# Replacements in an antibody Fv against an acyl carrier protein

The target was the acyl carrier protein from Okeania: MNEQRTEQYYELIDKLVKCPNGKEPDVLDENIELVDAGFVSVLMQVGQAQIHHGNQDGAKFLFHLARELAKQLGLYPDPEAATTPAH

The starting Fv (heavy chain H:, light chain L:, each numbered sequentially) was: VH: QVQLVESGGGVVQPGRSLRLSCAASGFTFDKALMHWVRQAPGKGLEWVAVIIDVLDYEYSVDSVKGRFTISRDNSKNTLFLQMNSLRAEDTAVYYCAKFDLVNIGSDLDFVWGQGTTVTVSS VL: QSVLTQPPSVSAAPGQKVTISCSGSSSIMEVLGISWYQQLPGTAPKLLIYDNNKRASGIPDRFSGSKSGTSTTLGITGLQTGDEADYYCGTNDFAYLRRVFGGGTKLTVL

Predicted complex (target, then binder):
């Protein structure tokens, strides 16, 4: 993962954290090209950092988002989940 | 330094219960992700359960769901595993472990205890 | 049943090199870093490698890790009789916030 891509992931996380509640789907739709396995990995890394800083709400949000996106991307070990085509 | 010490293992009959304890020191316990991992005689490592207080999250392997409960007492820096309805297949060394979700900076996030032995037999 | 696949055994002579592979699905292997553990008989596992290729404190540089896609490799050079142990790969499954391990590889130094 290159440095520019990593910076784009952090910028997207910052937008998601700061956007009004309920606007997260809109922010994700506007940045769909960044929503991949790399983004899920960075969400987990940032979420873990929030645990160590004691930010319980931030950590819960980021882990919840990572798990929901992983389901949509078919990243679960269930082979049936991995076959859903994008439309 | 970071230290984990398990206790509470023993020999019990099938269908009985045991409670394992893990005393923790050398780190901020309430912020740590804590796990139980077991190893049956002559077998590999099997993850059993995790507790993450910050997320109000607990999860366990399917084979122990409904029988084992992971918990912690942050005021005493102690992790627990309550094991009910024990079966012969639960015979193992049980390790307490501190594992973070990702490893971004330190090997101190990969700590094991010495293990405590549980034997389930008639 | 192991989520990560390792060969059940490998062997080599003292002074030689051996590699131990670990593979799994993309959902397990491509998101979070891989760790490697050494388990000597009768002891708890000991961390060798974390984050795919970073050595734990006190681990000599003859131990190395690498990752390519869904496959990882632990490399051991200059084999010593004291390296005879079981070796496990491990990683986190972020979907369920759980740890997963390979089935283990027994290294014999002949």
């Amino acid at each position: 993962m290159n440095e520019q891509r990593t910076e784009q992931y952090y910028e997207l996380i910052d937008k998601l954290v700061k956007c009004p509640n309920g606007k997260e789907p809109d922010v994700l739709d506007e940045n769909i090209e960044l929503v991949d396995a790399g983004f899920v990995s960075v969400l987990m890394q940032v979420g873990q950092a929030q645990i160590h800083h004691g930010n319980q709400d931030g950590a819960k949000f980021l882990f919840h988002l990572a798990r929901e996106l992983a389901k949509q991307l078919g990243l679960y070990p269930d082979p049936e989940a991995a076959t859903t085509p994008a439309h | 330094q970071v230290q984990l010490v398990e206790s509470g293992g023993g020999v019990v009959q099938p269908g009985r219960s045991l409670r394992l304890s893990c005393a923790a020191s050398g780190f901020t316990f309430d912020k740590a992700l804590m796990h139980w991992v077991r190893q049956a005689p002559g077998k590999g490592l099997e993850w059993v359960a995790v507790i993450i207080d910050v997320l109000d999250y607990e999860y366990s392997v399917d084979s122990v769901k409904g029988r084992f409960t992971i918990s912690r007492d942050n005021s005493k820096n102690t992790l627990f595993l309550q094991m009910n309805s024990l079966r012969a297949e639960d015979t193992a060394v049980y390790y307490c472990a501190k594992f973070d979700l990702v490893n971004i900076g330190s090997d101190l996030d990969f700590v094991w205890g010495q293990g405590t032995t549980v034997t389930v037999s008639s | 049943q192991s989520v990560l696949t390792q060969p059940p055994s490998v062997s080599a002579a003292p002074g030689q090199k051996v590699t131990i592979s670990c593979s799994g699905s993309s959902s397990i292997m491509e998101v979070l870093g891989i760790s490697w553990y050494q388990q000597l008989p009768g002891t708890a596992p000991k961390l060798l490698i974390y984050d795919n290729n970073k050595r734990a404190s006190g681990i000599p540089d003859r131990f190395s890790g690498s990752k390519s896609g869904t496959s990882t490799t632990l490399g051991i050079t200059g084999l010593q009789t004291g390296d005879e142990a079981d070796y496990y790969c491990g990683t986190n499954d972020f979907a369920y916030l759980r740890r997963v391990f390979g089935g283990g590889t027994k290294l014999t130094v002949l």

All the structures and binding effects here came from computation, and none from experiment.

## Step 1: H:D56→F and H:D100→L

Together, H:D56→F in CDR-H2 and H:D100→L in CDR-H3 were predicted to be severely damaging. What had these aspartates been doing? H:D56 had formed a salt bridge with the target's K60, while H:D100 had rested against target Q48 and hydrogen-bonded to target H52. Hydrophobic side chains could supply neither polar interaction, but the variant had no reliable modelled arrangement, so the cause remained uncertain.

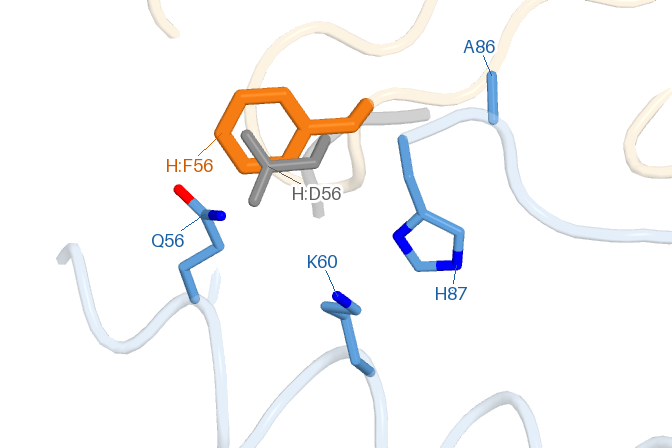
H:D56→F near target Q56, K60, A86 and H87, with the old side chain gray, the new one orange and the target's residues blue. In every panel, a dashed line is a polar contact in that particular model; the text follows the consensus of the predictions, so the two can differ.

## Step 2: H:V54→L and H:D100→G

Pairing H:V54→L in CDR-H2 with H:D100→G reduced predicted binding. In the parent sequence, still the starting design, H:V54 lay against target I51 and Q56, with a backbone hydrogen bond to the latter. Leucine may have fitted that spot less well, but the model could not place this variant with confidence.

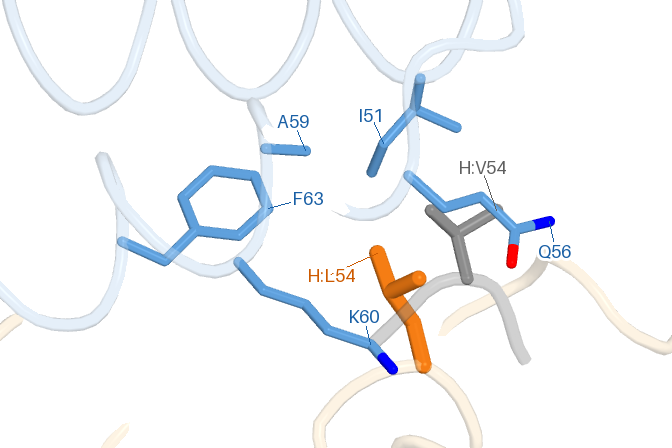
H:V54→L among target I51, Q56, A59, K60 and F63.

## Step 3: H:V54→L, H:E58→K and H:D100→G

The same pair plus H:E58→K in CDR-H2 also came out behind the parent sequence in the prediction. H:E58 had made no consistent contact with the target, and reversing its charge did not rescue the pair. The complex was again too uncertain to interpret.

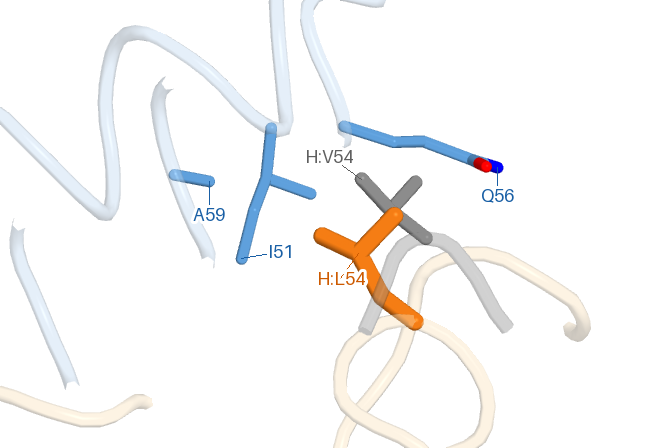
H:V54→L beside target I51, Q56 and A59.

## Step 4: H:G105→S, H:L108→D and L:G33→Y

With H:G105→S and H:L108→D in CDR-H3 and L:G33→Y in CDR-L1, predicted binding was greatly improved. Yet neither heavy-chain position steadily touched the target, before or after, and the new tyrosine only grazed target Q45.

So what changed? The Fv shifted, bringing L:V3 against target P77, L:I28 against L75 and L:Y96 against K71. Meanwhile L:S27 let go of target L75, and L:V31 lost its backbone hydrogen bond to target S41. The benefit probably came from this reseating, though no single replacement could be credited. All three entered the parent sequence.

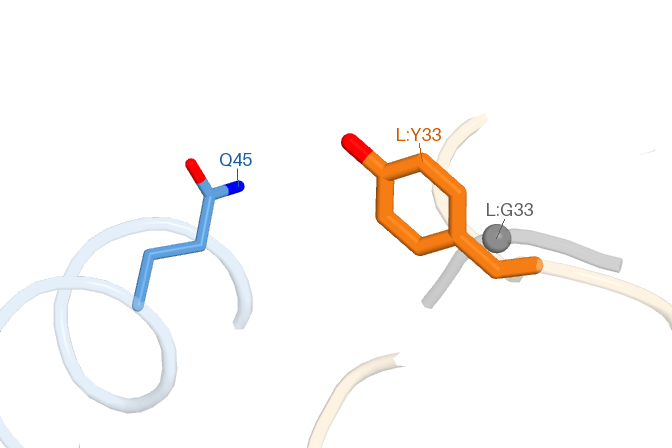
L:G33→Y beside target Q45.

## Step 5: H:D56→Q and L:F94→V

Combining H:D56→Q with L:F94→V in CDR-L3 made the Fv far less likely to bind, by the model. Glutamine met target K60 with a hydrogen bond in place of the salt bridge. Valine kept target M44 and Y76 and picked up A66, but no longer reached V40. H:V102 also lost its backbone hydrogen bond to target Q48. The missing charge, the missing ring or both may have mattered.

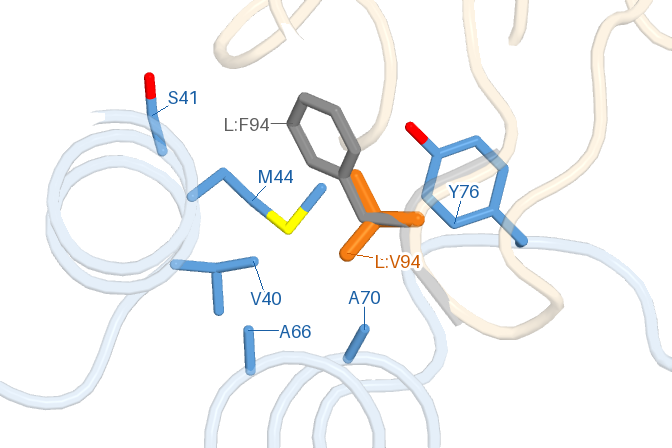
L:F94→V among target V40, S41, M44, A66, A70 and Y76.

## Step 6: L:I28→E

On its own, L:I28→E in CDR-L1 was predicted to be damaging. Isoleucine had nestled among target A37, L75 and Y76, whereas glutamate kept only L75. This largely nonpolar patch seemed a poor home for a charge, and new contacts elsewhere, including H:Y59 with target P79, did not compensate.

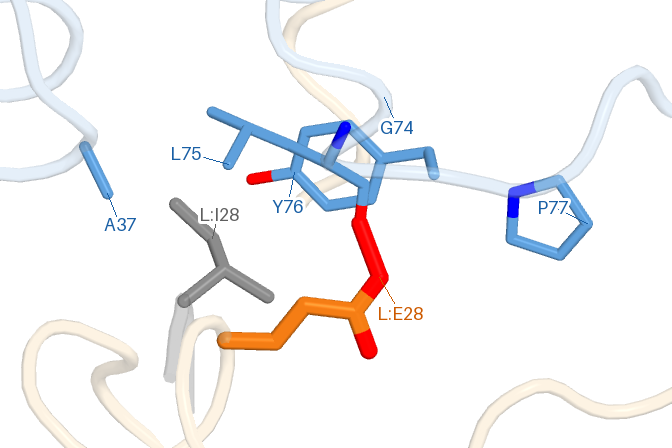
L:I28→E near target A37, G74, L75, Y76 and P77.

## Step 7: L:L97→E

The prediction put L:L97→E, in CDR-L3, behind the parent sequence. Leucine had leaned on target M44 and R67. Glutamate gained a salt bridge to that arginine but left the methionine, and the hydrogen bond from H:V102 to target Q48 disappeared. The new charge pair was apparently worth less than what it displaced.

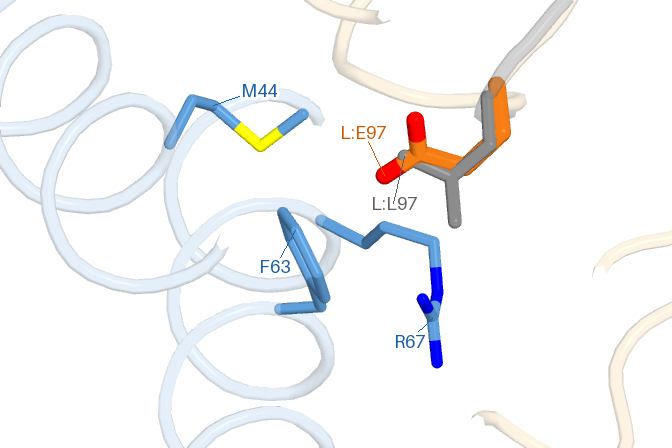
L:L97→E with target M44, F63 and R67.

## Step 8: L:S26→Y and L:D93→I

Predicted binding was sharply reduced by L:S26→Y in CDR-L1 together with L:D93→I in CDR-L3. The serine had hydrogen-bonded to the backbone of target L75, and the aspartate had lain against neighbouring Y76. Both replacements thus faced the same target loop, but without a trustworthy structure neither could be singled out.

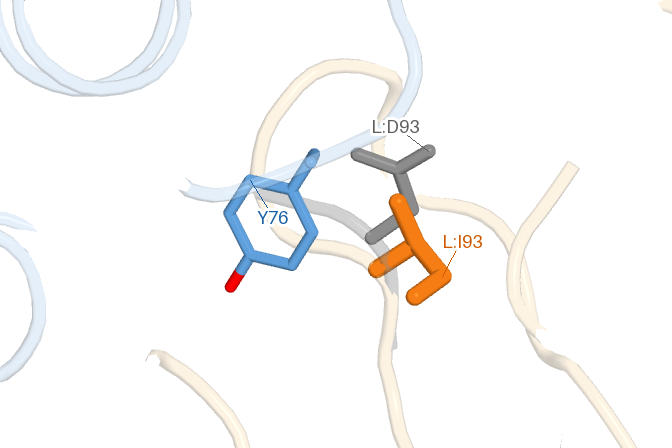
L:D93→I beside target Y76.

## Step 9: H:V54→I and L:R98→K

Two conservative replacements, H:V54→I and L:R98→K in CDR-L3, left the design less likely to bind, by the model. Isoleucine retained target I51 and Q56 and added a backbone hydrogen bond to the latter. Lysine lost arginine's faint contacts with target P77 and P79, and L:V3 also came away from that first proline. A looser hold on this stretch may have contributed.

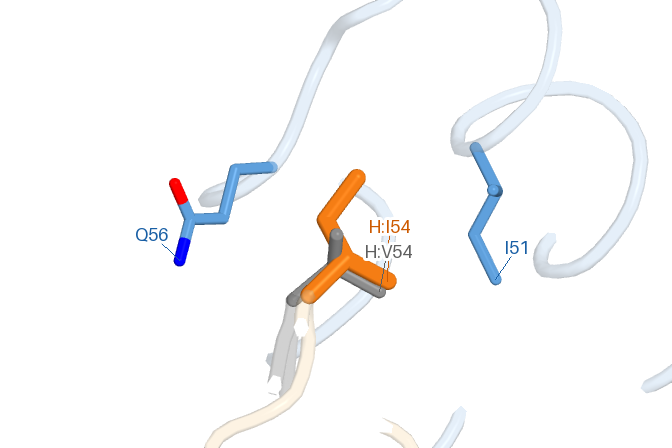
H:V54→I with target I51 and Q56.

## Step 10: H:D100→Y

H:D100→Y came out behind in the prediction. Aspartate by now only brushed target Q48, while tyrosine settled against it. More contact, then, did not mean a better design, and the contacts did not explain the loss.

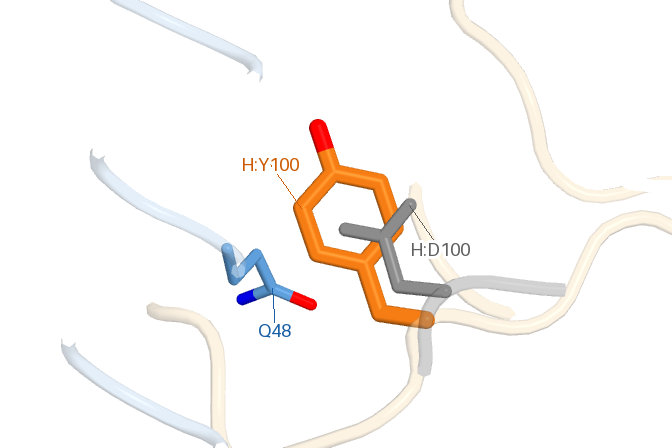
H:D100→Y beside target Q48.

## Step 11: L:F94→Y

L:F94→Y was predicted to be advantageous. Tyrosine preserved the ring's contacts with target V40, M44 and Y76, kept the backbone hydrogen bond to Y76, and also reached S41. Set beside the earlier valine, this suggested a site suited to a large aromatic side chain. The tyrosine was carried forward.

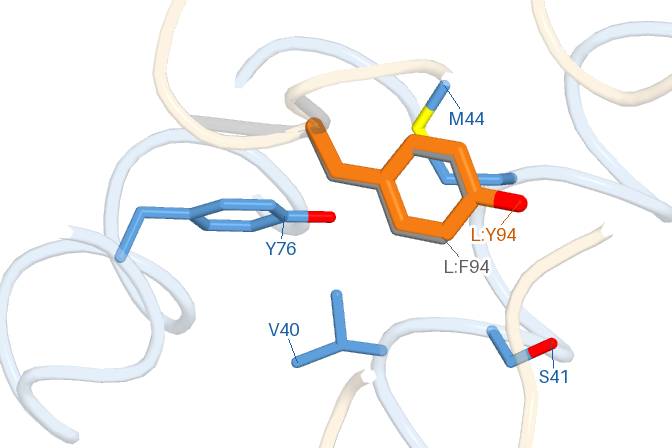
L:F94→Y among target V40, S41, M44 and Y76.

## Step 12: H:D30→S and H:L101→Y

H:D30→S in CDR-H1 with H:L101→Y in CDR-H3 reduced predicted binding. Neither H:D30 nor its replacement engaged the target. H:L101 had spanned target M44 and F63, and tyrosine gave up F63 while gaining a backbone hydrogen bond to Q48. Leucine perhaps suited that hydrophobic surface better, although the tyrosine was never tried alone.

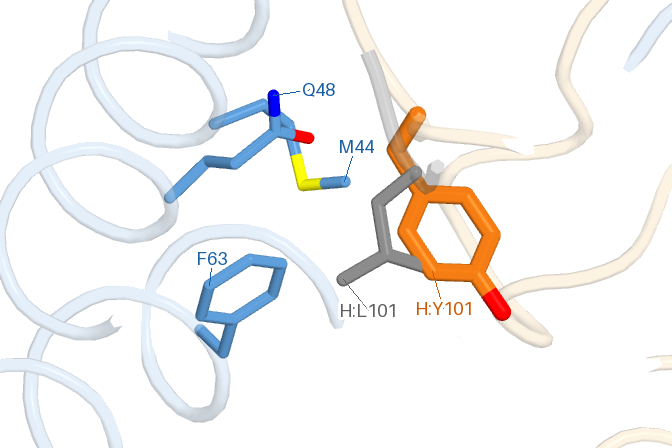
H:L101→Y with target M44, Q48 and F63.

## Step 13: H:D100→P and H:F110→Y

Two CDR-H3 replacements, H:D100→P and H:F110→Y, came out ahead in the prediction. Proline dropped the marginal contact with target Q48, and neither H:F110 nor its replacement made a stable contact. The Fv shifted: H:K31 met target I51 and L:A95 met A70, while contacts with target Q45, A37 and S41 were lost.

Proline may have favored a useful loop shape that leucine, glycine and tyrosine had not, but H:F110→Y could equally have been responsible. Both joined the parent sequence.

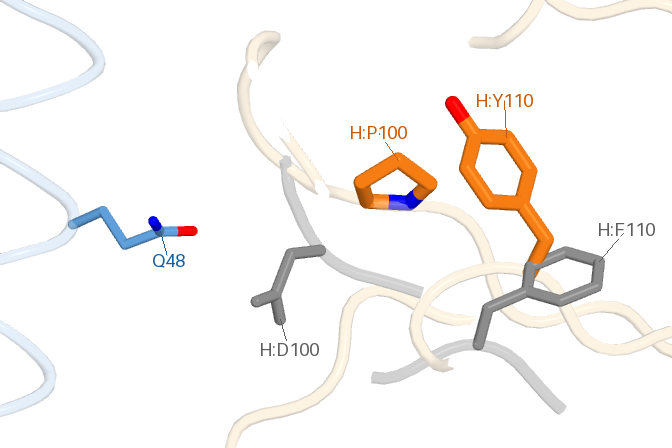
H:D100→P and H:F110→Y with target Q48.

## Step 14: H:D56→Y

By the model, H:D56→Y made binding less likely. Tyrosine still lay against target K60 but could not form the salt bridge. This time the position changed alone, giving the clearest sign that its negative charge mattered, in line with the earlier phenylalanine and glutamine variants.

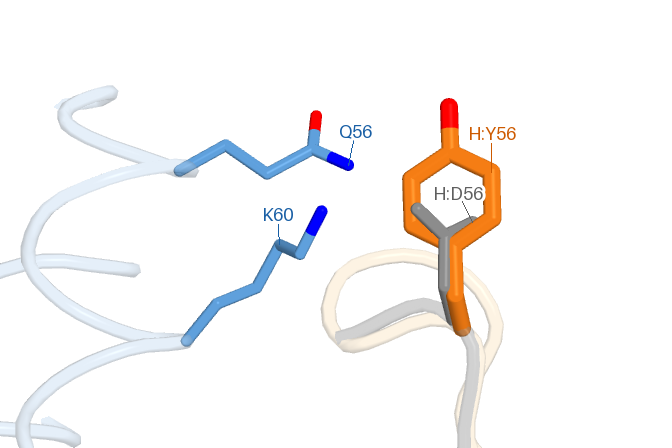
H:D56→Y beside target Q56 and K60.

## Step 15: H:I104→G and L:S26→M

Predicted binding was improved by H:I104→G in CDR-H3 together with L:S26→M. Glycine gave up only a glancing contact with target Q45. Methionine reached target Y76 from a position where serine no longer made a lasting contact.

Nearby, H:V102 regained target Q45 and its backbone hydrogen bond to Q48, and L:S27 bonded backbone to backbone with target L75, although L:V31 left target A37 and L:A95 left A70. Either replacement could have helped, and both were kept.

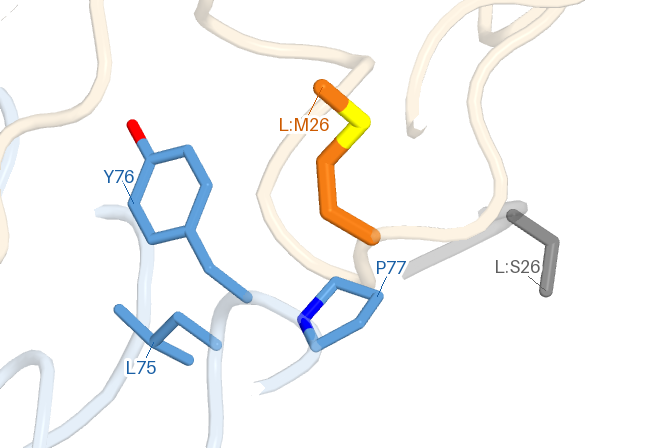
L:S26→M near target L75, Y76 and P77, with the old binder laid onto the new pose.

## What the predictions favored

The best design overall, far ahead of the start in the prediction and with a confidently modelled interface, was: VH: QVQLVESGGGVVQPGRSLRLSCAASGFTFDKALMHWVRQAPGKGLEWVAVIIDVLDYEYSVDSVKGRFTISRDNSKNTLFLQMNSLRAEDTAVYYCAKFPLVNGSSDDDYVWGQGTTVTVSS VL: QSVLTQPPSVSAAPGQKVTISCSGSMSIMEVLYISWYQQLPGTAPKLLIYDNNKRASGIPDRFSGSKSGTSTTLGITGLQTGDEADYYCGTNDYAYLRRVFGGGTKLTVL

It carried H:D100→P, H:I104→G, H:G105→S, H:L108→D, H:F110→Y, L:S26→M, L:G33→Y and L:F94→Y.

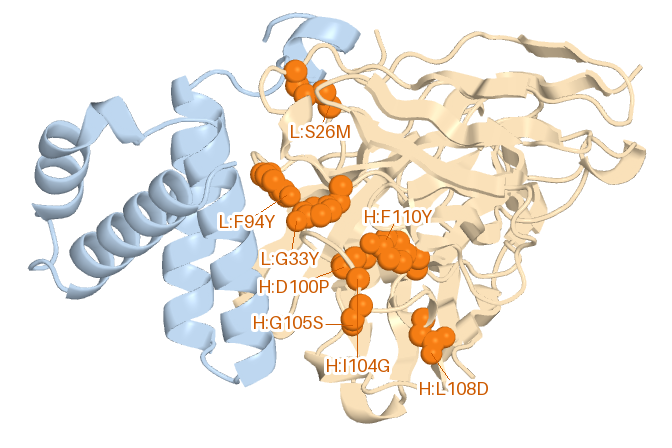
The whole final complex, target pale blue and binder pale orange, with side chains that differ from the start as orange spheres.

So what did this target want? The predictions favored aliphatic side chains across its helices: H:V54 on target I51, H:L55 and H:L101 on F63, and H:L101, H:V102 and L:L97 around M44. They also favored an acid, H:D56, opposite target K60, while H:V102 and H:N103 supplied hydrogen bonds to target Q48.

Around the target's L75 and Y76, the preferred design offered nonpolar L:I28 and L:M26, backbone hydrogen bonds, and aromatic L:Y94, which also reached target V40 and M44. Positions with little direct contact deserved attention too, since grouped replacements there accompanied favorable shifts of the Fv.

The predictions argued against removing the charge of H:D56, putting glutamate in place of L:I28 or L:L97, and putting tyrosine in place of H:D100. More tentatively, because these replacements were never tested alone, they disfavored enlarging H:V54 or H:L101 and giving up the ring of L:Y94.